Client: The site on my target, a DUF982 domain-containing protein from Mesorhizobium, is mostly helical and mixes greasy side chains with charges of both signs. How can a nanobody cover the former while accommodating the latter?

The target sequence is: MKTDVSFDRPVSVALGPSKNVLVNVASANQAAEVLFTKWPNRRGPRHLEARKMVMAALEDLSQSAAARKAFVEAAEEADILVDAGDQ

The starting nanobody, numbered sequentially rather than by an antibody scheme, is: EVQLQASGGGLVQAGGSLRLSCAASRSLSDVYRAGWYRQAPGKQRELVASITSYGRTEYPDSVKGRFAISRDNAENTVYLQMNSLKPEDTAVYYCNTLRVSLDHFWGQGTQVTVSS

Predicted complex (target, then binder):
């Protein structure tokens, strides 16, 4: 069983049909759940990259920062990013 | 072309055990979530077990403690161990994978019949 990988800062996204559910994403596992099961219909190339990077980070802890960056970019693409933390 | 091959079903007495296998024709390395579902006649298909690539499992209360899902990436196979079987577990069992591509793949069903 693989251990979860924390982000150094959480990323806040707005989910749900009206973008009214604020979710803080603080780990690779949380990001995967959001990307695979809770993402809005607006999915582009950044969404695919985020899915790949998050799964890679679960295999290799050194990939945590790259996975977080990819997740932020996917959220910007989907127009659901609320707070990317301290960029 | 079938990409998932489910097997291991059969007729078993109540209280018995069965182990279902779901052999994938492709590597499991890009599977985010694998699962087993069941459908009895006249009922909706329901989840009975799932496992993520990082090992988190989920079970409904009706099977928790009796069923165990596992995956073996070396054999490209997902397993469902079913213990303490009850007549209510009688159904066609299906395996499913959700891959990084967001494609869902379903296996053919395997019948499990539990006699009282």
């Amino acid at each position: 069983m693989k251990t979860d990988v924390s982000f150094d800062r959480p990323v806040s996204v707005a989910l749900g049909p009206s973008k009214n559910v604020l979710v803080n994403v603080a780990s690779a596992n949380q990001a995967a759940e959001v990307l695979f099961t809770k993402w809005p219909n607006r999915r582009g190339p950044r969404h695919l990259e985020a899915r790949k990077m998050v799964m890679a980070a679960l295999e290799d802890l050194s990939q945590s920062a790259a996975a977080r960056k990819a997740f932020v970019e996917a959220a910007e693409e989907a127009d659901i990013l609320v707070d990317a933390g301290d960029q | 072309e079938v990409q998932l091959q489910a097997s291991g079903g059969g007729l078993v007495q109540a209280g018995g055990s069965l182990r279902l296998s779901c052999a994938a024709s492709r590597s499991l390395s890009d599977v985010y979530r694998a699962g087993w579902y069941r459908q009895a006649p006249g009922k909706q298909r329901e989840l009975v077990a799932s496992i993520t690539s990082y090992g988190r499992t989920e079970y409904p209360d009706s099977v928790k403690g009796r069923f165990a899902i596992s995956r073996d990436n070396a054999e490209n196979t997902v397993y469902l161990q079913m213990n303490s079987l009850k007549p209510e577990d009688t159904a066609v069992y299906y395996c499913n994978t959700l891959r990084v591509s967001l494609d869902h793949f379903w296996g053919q069903g395997t019948q499990v019949t539990v006699s009282s």

Consultant: In the starting model, CDR1's Tyr32 and CDR3's Leu98 and Leu102 rest on target Phe36, while CDR3's Val100 covers target Met55. In CDR2, Tyr54 lies against target Asn29 and Leu58, and Arg56 pairs with target Glu33. All structures and outcomes here are computed, and none has been measured.

Client: Would Val31Phe/Val100Gln/Ser101Gln leave binding unaffected?

Consultant: No, predicted binding drops sharply. Val100 packs on target Met55 and hydrogen-bonds through its backbone to target Arg51, which Ser101 only grazes; Val31 just brushes that methionine. The variant has no reliable pose, so the responsible substitution is unclear.

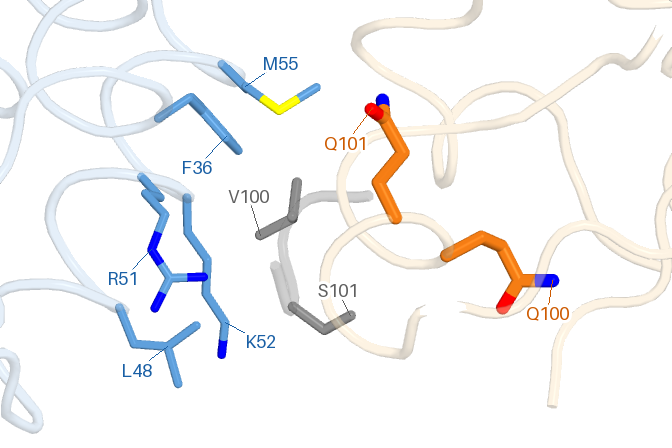
Val100Gln/Ser101Gln overlaid on the parent pose near target Arg51 and Met55, with old side chains gray, new ones orange and target residues blue. Here and below, any dashes link polar atoms that lie close in one sampled model; the description keeps to bonds found in a majority of the models.

Client: How does Asp30Gly/Ser101Phe compare with the parent sequence in affinity?

Consultant: It is predicted to fall far short. Asp30 and Ser101 make only glancing contact with target Met55 and Arg51, respectively, and the variant cannot be placed with confidence. Such marginal contacts do not explain the loss.

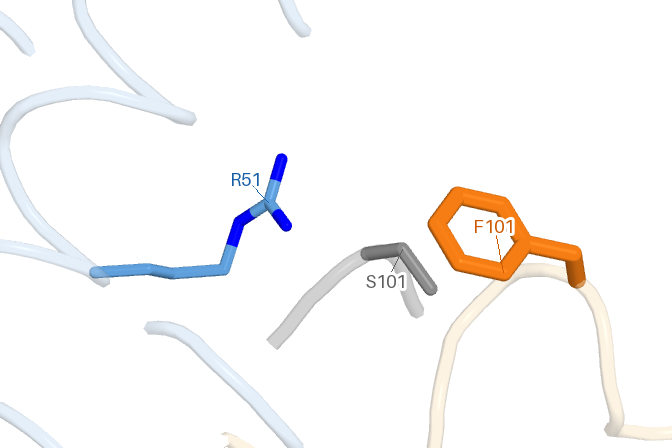
Ser101Phe overlaid on the parent pose beside target Arg51.

Client: Is Thr52Val/Arg56Lys/Arg99Asp harmful or helpful to the complex?

Consultant: Helpful in the predictions, so this becomes the parent sequence. Lys56 keeps the salt bridge to target Glu33, binder position 52 still lacks a steady contact, and position 99 still skims target Phe36. The contacts change elsewhere: Tyr32 gains target Thr37 and Met55, Ser53 also reaches that methionine, and Tyr54 loses a backbone hydrogen bond to target Lys2. The loops may settle differently, but no single substitution can be credited.

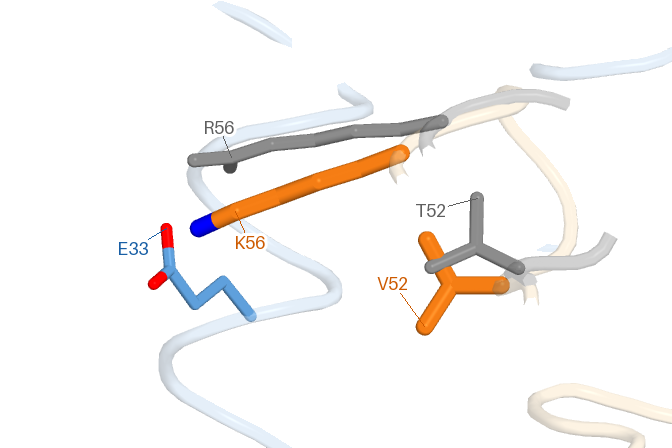
Arg56Lys and Thr52Val, shown with target Glu33.

Client: Is Tyr54Arg/Leu102Phe beneficial, detrimental or neutral?

Consultant: Strongly detrimental, as modelled. Tyr54 leans on target Asn29, and Leu102 fits against target Phe36 and Arg51. No dependable pose remains. A new charge in CDR2 or a rigid ring crowding the leucine's space could be responsible.

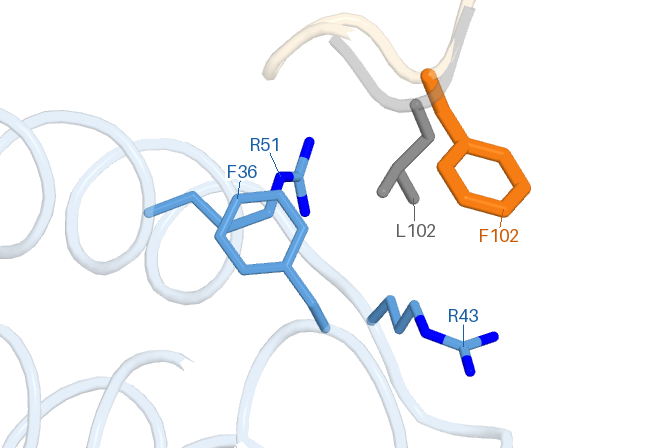
Leu102Phe overlaid on the parent pose among target Phe36, Arg43 and Arg51.

Client: Should I prioritize Tyr54Glu/Val100Thr when choosing binders to make?

Consultant: No, expected binding falls steeply. Both substitutions add polarity where the parent packs, Tyr54 on target Asn29 and Val100 on target Met55. Glutamate would also sit near target Glu33 and might be repelled, though without a trustworthy pose that is conjecture.

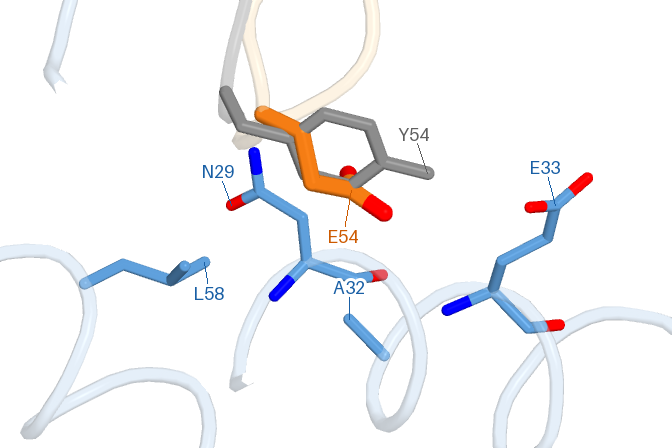
Tyr54Glu overlaid on the parent pose near target Asn29, Glu33 and Leu58.

Client: With Ser53Val/Ser101Phe, is binding increased, decreased or unchanged?

Consultant: Increased, by prediction, and both substitutions carry forward. Val53 keeps the serine's contact with target Met55 but offers a nonpolar surface, and Phe101 packs on target Leu48, where serine merely grazed Arg51. Val100 shifts from the methionine to target Arg51 and Lys52. Tyr32 leaves target Thr37 and the Lys56 salt bridge disappears, so better hydrophobic packing seems to outweigh those losses. Ser101Phe fared badly earlier, which suggests its context matters.

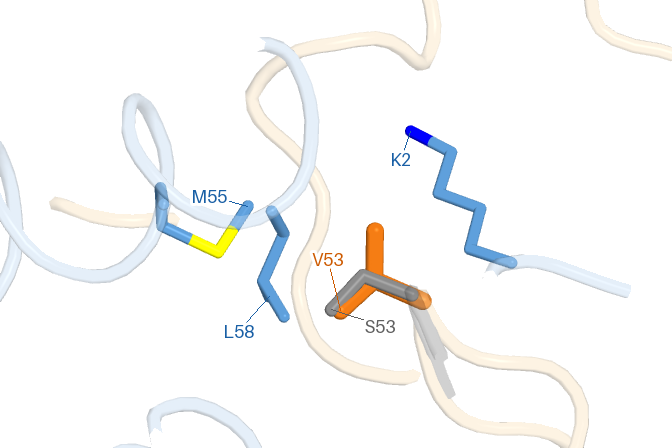
Ser53Val with target Lys2, Met55 and Leu58.

Client: Would Val52Thr/Val53Ala/Phe101Gly leave binding as it is?

Consultant: No, computed binding drops, and the parent stays. Ala53 still touches target Met55 and Thr52, like the valine, has no steady partner, but Gly101 gives up target Leu48. Tyr54 gains target Leu58 and Lys56 regains its bridge to target Glu33, apparently without making up for the smaller side chains.

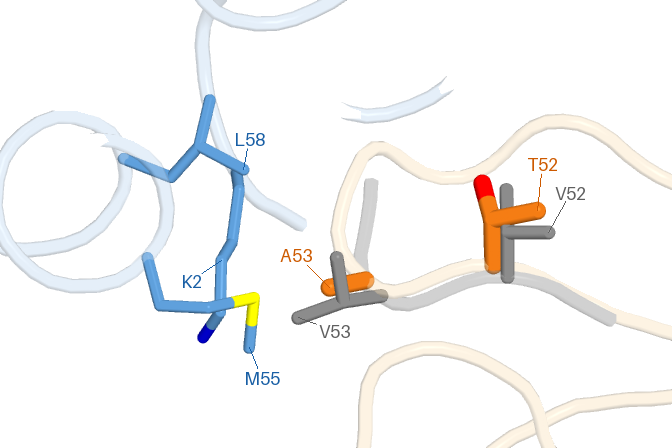
Val53Ala and Val52Thr with target Lys2, Met55 and Leu58.

Client: Where does Tyr32Pro/Leu102Ile stand against the parent?

Consultant: Far below it in predicted affinity. Tyr32 spans target Ala32, Phe36 and Met55, while Leu102 contacts target Phe36, Arg43 and Arg51. The variant finds no convincing pose. Proline removes the broad ring and constrains the backbone, and isoleucine branches earlier than leucine, so either could spoil the fit around the target's phenylalanine.

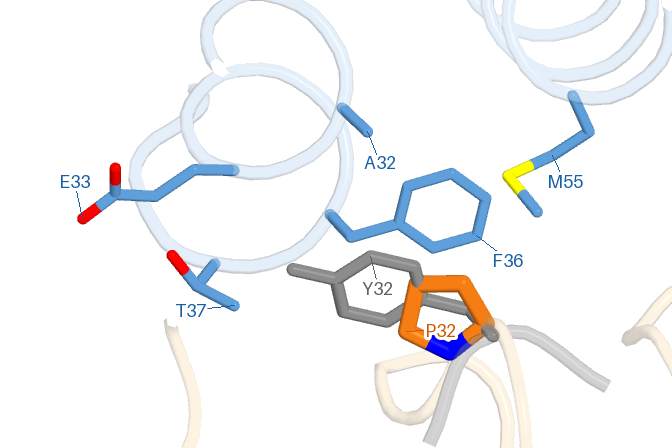
Tyr32Pro near target Ala32, Phe36 and Met55.

Client: Does Asp30Gly/Val100Gln help or harm the complex?

Consultant: It helps, according to the model, and gives the new parent. Where Asp30 brushed target Met55, Gly30 makes a backbone hydrogen bond to target Glu59, and binder Ser29 bonds to that glutamate too. Removing a negative charge and adding flexibility plausibly lets CDR1 approach it. Gln100 keeps the backbone bond to target Arg51 and packs on target Lys52, although it stops packing on that arginine and Leu102 loses target Arg43. Both substitutions appeared in poor variants earlier, so those results did not rule them out.

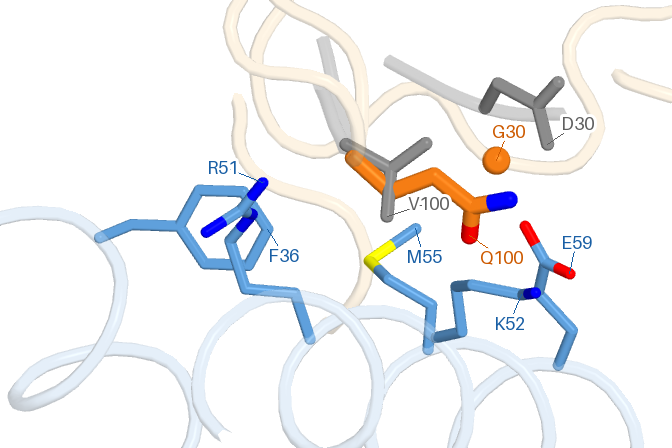
Val100Gln and Asp30Gly with target Arg51, Lys52, Met55 and Glu59.

Client: Which label fits Ser29Lys/Gly30Ile/Tyr54Leu: beneficial, detrimental or neutral?

Consultant: Detrimental, as computed. Lys29 replaces serine's hydrogen bond to target Glu59 with a salt bridge, and Leu54 extends beyond target Asn29 to Lys2, Thr3, Asp4 and Leu58. Ile30, however, loses glycine's backbone bond to the glutamate. That loss may be what counts; broader contact does not guarantee a better design.

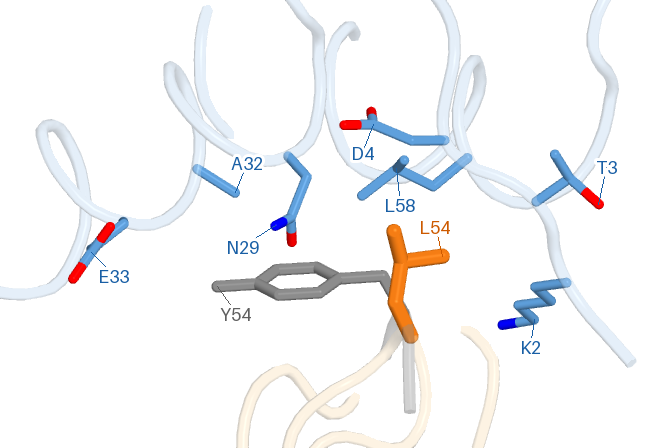
Tyr54Leu among target Lys2, Thr3, Asp4, Asn29 and Leu58.

Client: Does Tyr54Ile/Leu98Phe deserve priority?

Consultant: Yes, predicted binding rises, and it takes over as the parent. Ile54 adds target Thr3 and Leu58 to the tyrosine's contact with target Asn29. Leu98 has by now no steady contact, whereas Phe98 reaches target Phe36, pairing aromatic rings. Both add nonpolar packing, and their contributions cannot be separated.

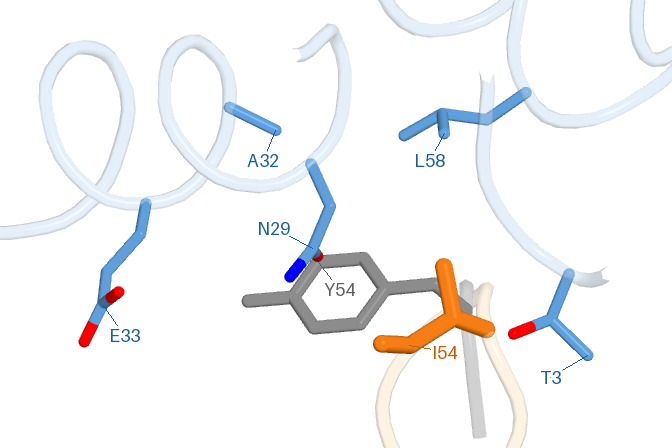
Tyr54Ile with target Thr3, Asn29 and Leu58.

Client: Does Ser29Arg/Phe101Tyr increase binding, decrease it or leave it unchanged?

Consultant: Predicted binding is essentially unchanged, so the parent is kept. Arg29 trades the hydrogen bond to target Glu59 for a salt bridge and touches target Leu61. Tyr101 holds target Leu48 but loses the phenylalanine's contact with target Lys52. The effects may cancel, or both may be small.

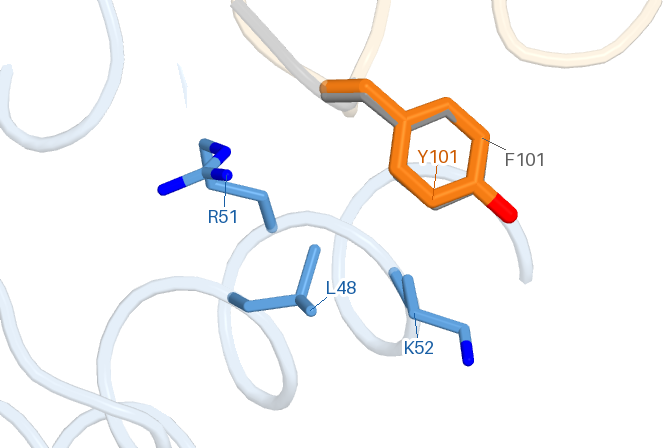
Phe101Tyr beside target Leu48, Arg51 and Lys52.

Client: Is it true that Ile54Thr/Phe98Lys would make no difference?

Consultant: No, modelled binding falls a long way. Thr54 hydrogen-bonds to target Asn29 and retains target Leu58, but loses target Thr3. Lys98 bonds to the backbone of target Phe36 instead of packing on it. Polar groups must shed water to make such bonds, so these probably repay little of the lost hydrophobic contact.

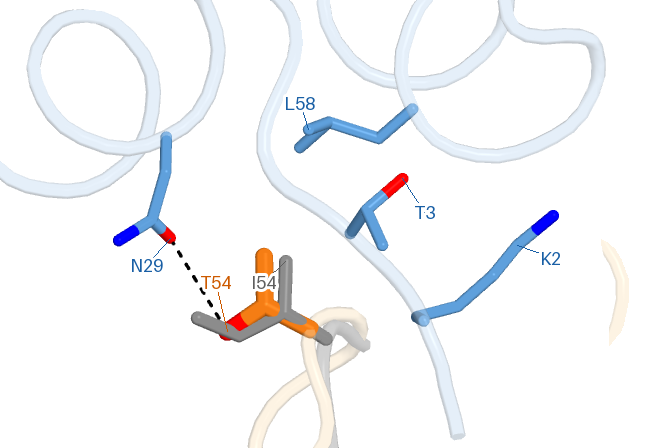
Ile54Thr with target Lys2, Thr3, Asn29 and Leu58.

Client: How does Tyr32Arg/Ile54Val/Phe101Asp measure up to the parent?

Consultant: Its expected affinity is much lower, with no credible pose. Charges replace the rings covering target Ala32, Phe36 and Met55 (Tyr32) and target Leu48 and Lys52 (Phe101), while valine shortens the side chain facing target Thr3, Asn29 and Leu58. Any of these could weaken the packing.

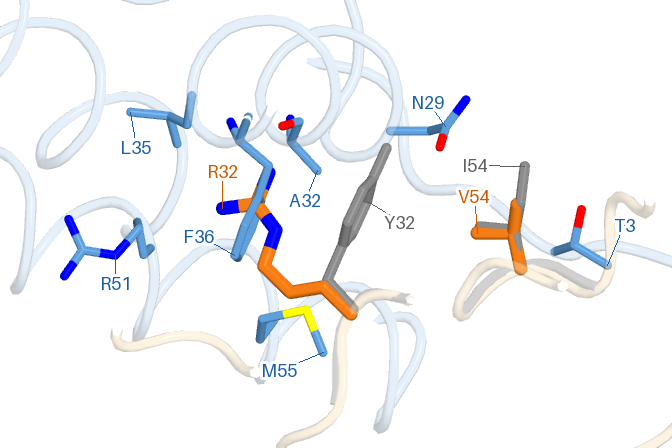
Tyr32Arg and Ile54Val overlaid on the parent pose near target Asn29, Phe36 and Met55.

Client: Is Val53Ala/Asp99Glu/Phe101Trp helpful or harmful?

Consultant: Very harmful, by prediction. Val53 now packs on target Met55 and Leu58, Phe101 on target Leu48 and Lys52, and Asp99 hardly meets target Phe36. With the variant's placement uncertain, I can only suggest that alanine underfills its space or tryptophan is too bulky.

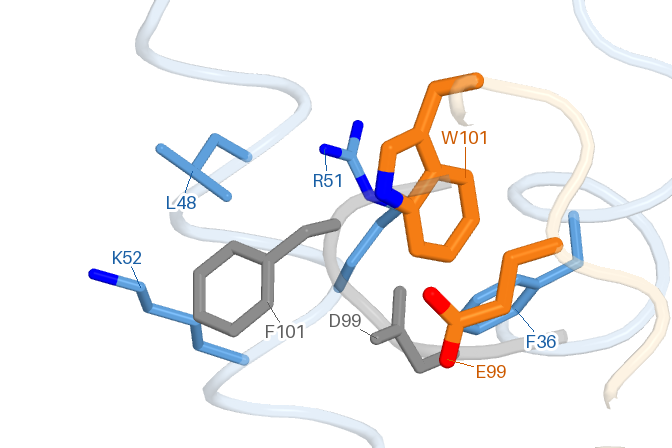
Phe101Trp and Asp99Glu overlaid on the parent pose near target Phe36, Leu48 and Lys52.

Client: Would you call Ser29Asn/Tyr32Arg beneficial, detrimental or neutral?

Consultant: Markedly detrimental in the calculations, with no well-defined pose. Ser29 bonds to target Glu59, which asparagine could in principle also do. I suspect Arg32 more, since it puts a charge against target Ala32, Phe36 and Met55, though it never appears alone.

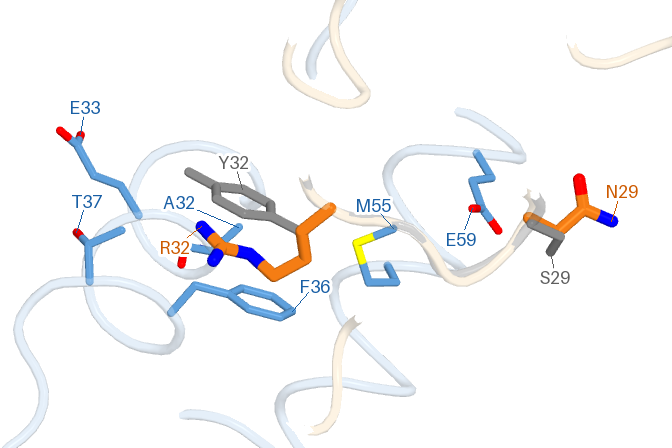
Tyr32Arg and Ser29Asn overlaid on the parent pose near target Phe36, Met55 and Glu59.

Client: Which design comes out best overall?

Consultant: The one carrying Asp30Gly/Thr52Val/Ser53Val/Tyr54Ile/Arg56Lys/Leu98Phe/Arg99Asp/Val100Gln/Ser101Phe. It is predicted to bind far better than the starting nanobody, with a confidently modelled interface.

Its sequence is: EVQLQASGGGLVQAGGSLRLSCAASRSLSGVYRAGWYRQAPGKQRELVASIVVIGKTEYPDSVKGRFAISRDNAENTVYLQMNSLKPEDTAVYYCNTFDQFLDHFWGQGTQVTVSS

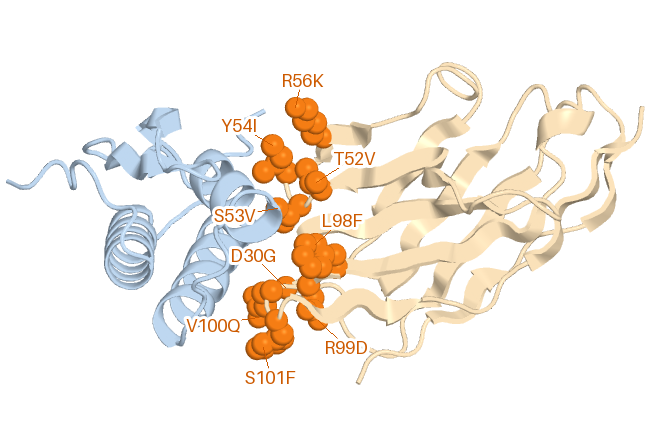
The final complex, with the target pale blue, the binder pale orange and side chains differing from the start as orange spheres.

Client: What does this target want from a binder?

Consultant: The predictions favor hydrophobic coverage. The binder's Tyr32, Phe98 and Leu102 gather around target Phe36. Its branched, nonpolar Val53 and Ile54 cover target Leu58, with the valine also on Met55. Phenylalanine at binder position 101 reaches target Leu48, and tyrosine appears tolerable there.

The favored polar contacts are hydrogen bonds, from Ser29 and the Gly30 backbone to target Glu59 and from the Gln100 backbone to target Arg51. Salt bridges to target Glu33 or Glu59 bring no evident advantage.

The predictions argue against charges at binder positions 32, 54, 98 and 101, shrinking 53 or 101, bulk at 30, and replacing Tyr32 or Leu102. Because every variant combines substitutions, each preference is an inference that may depend on the surrounding sequence.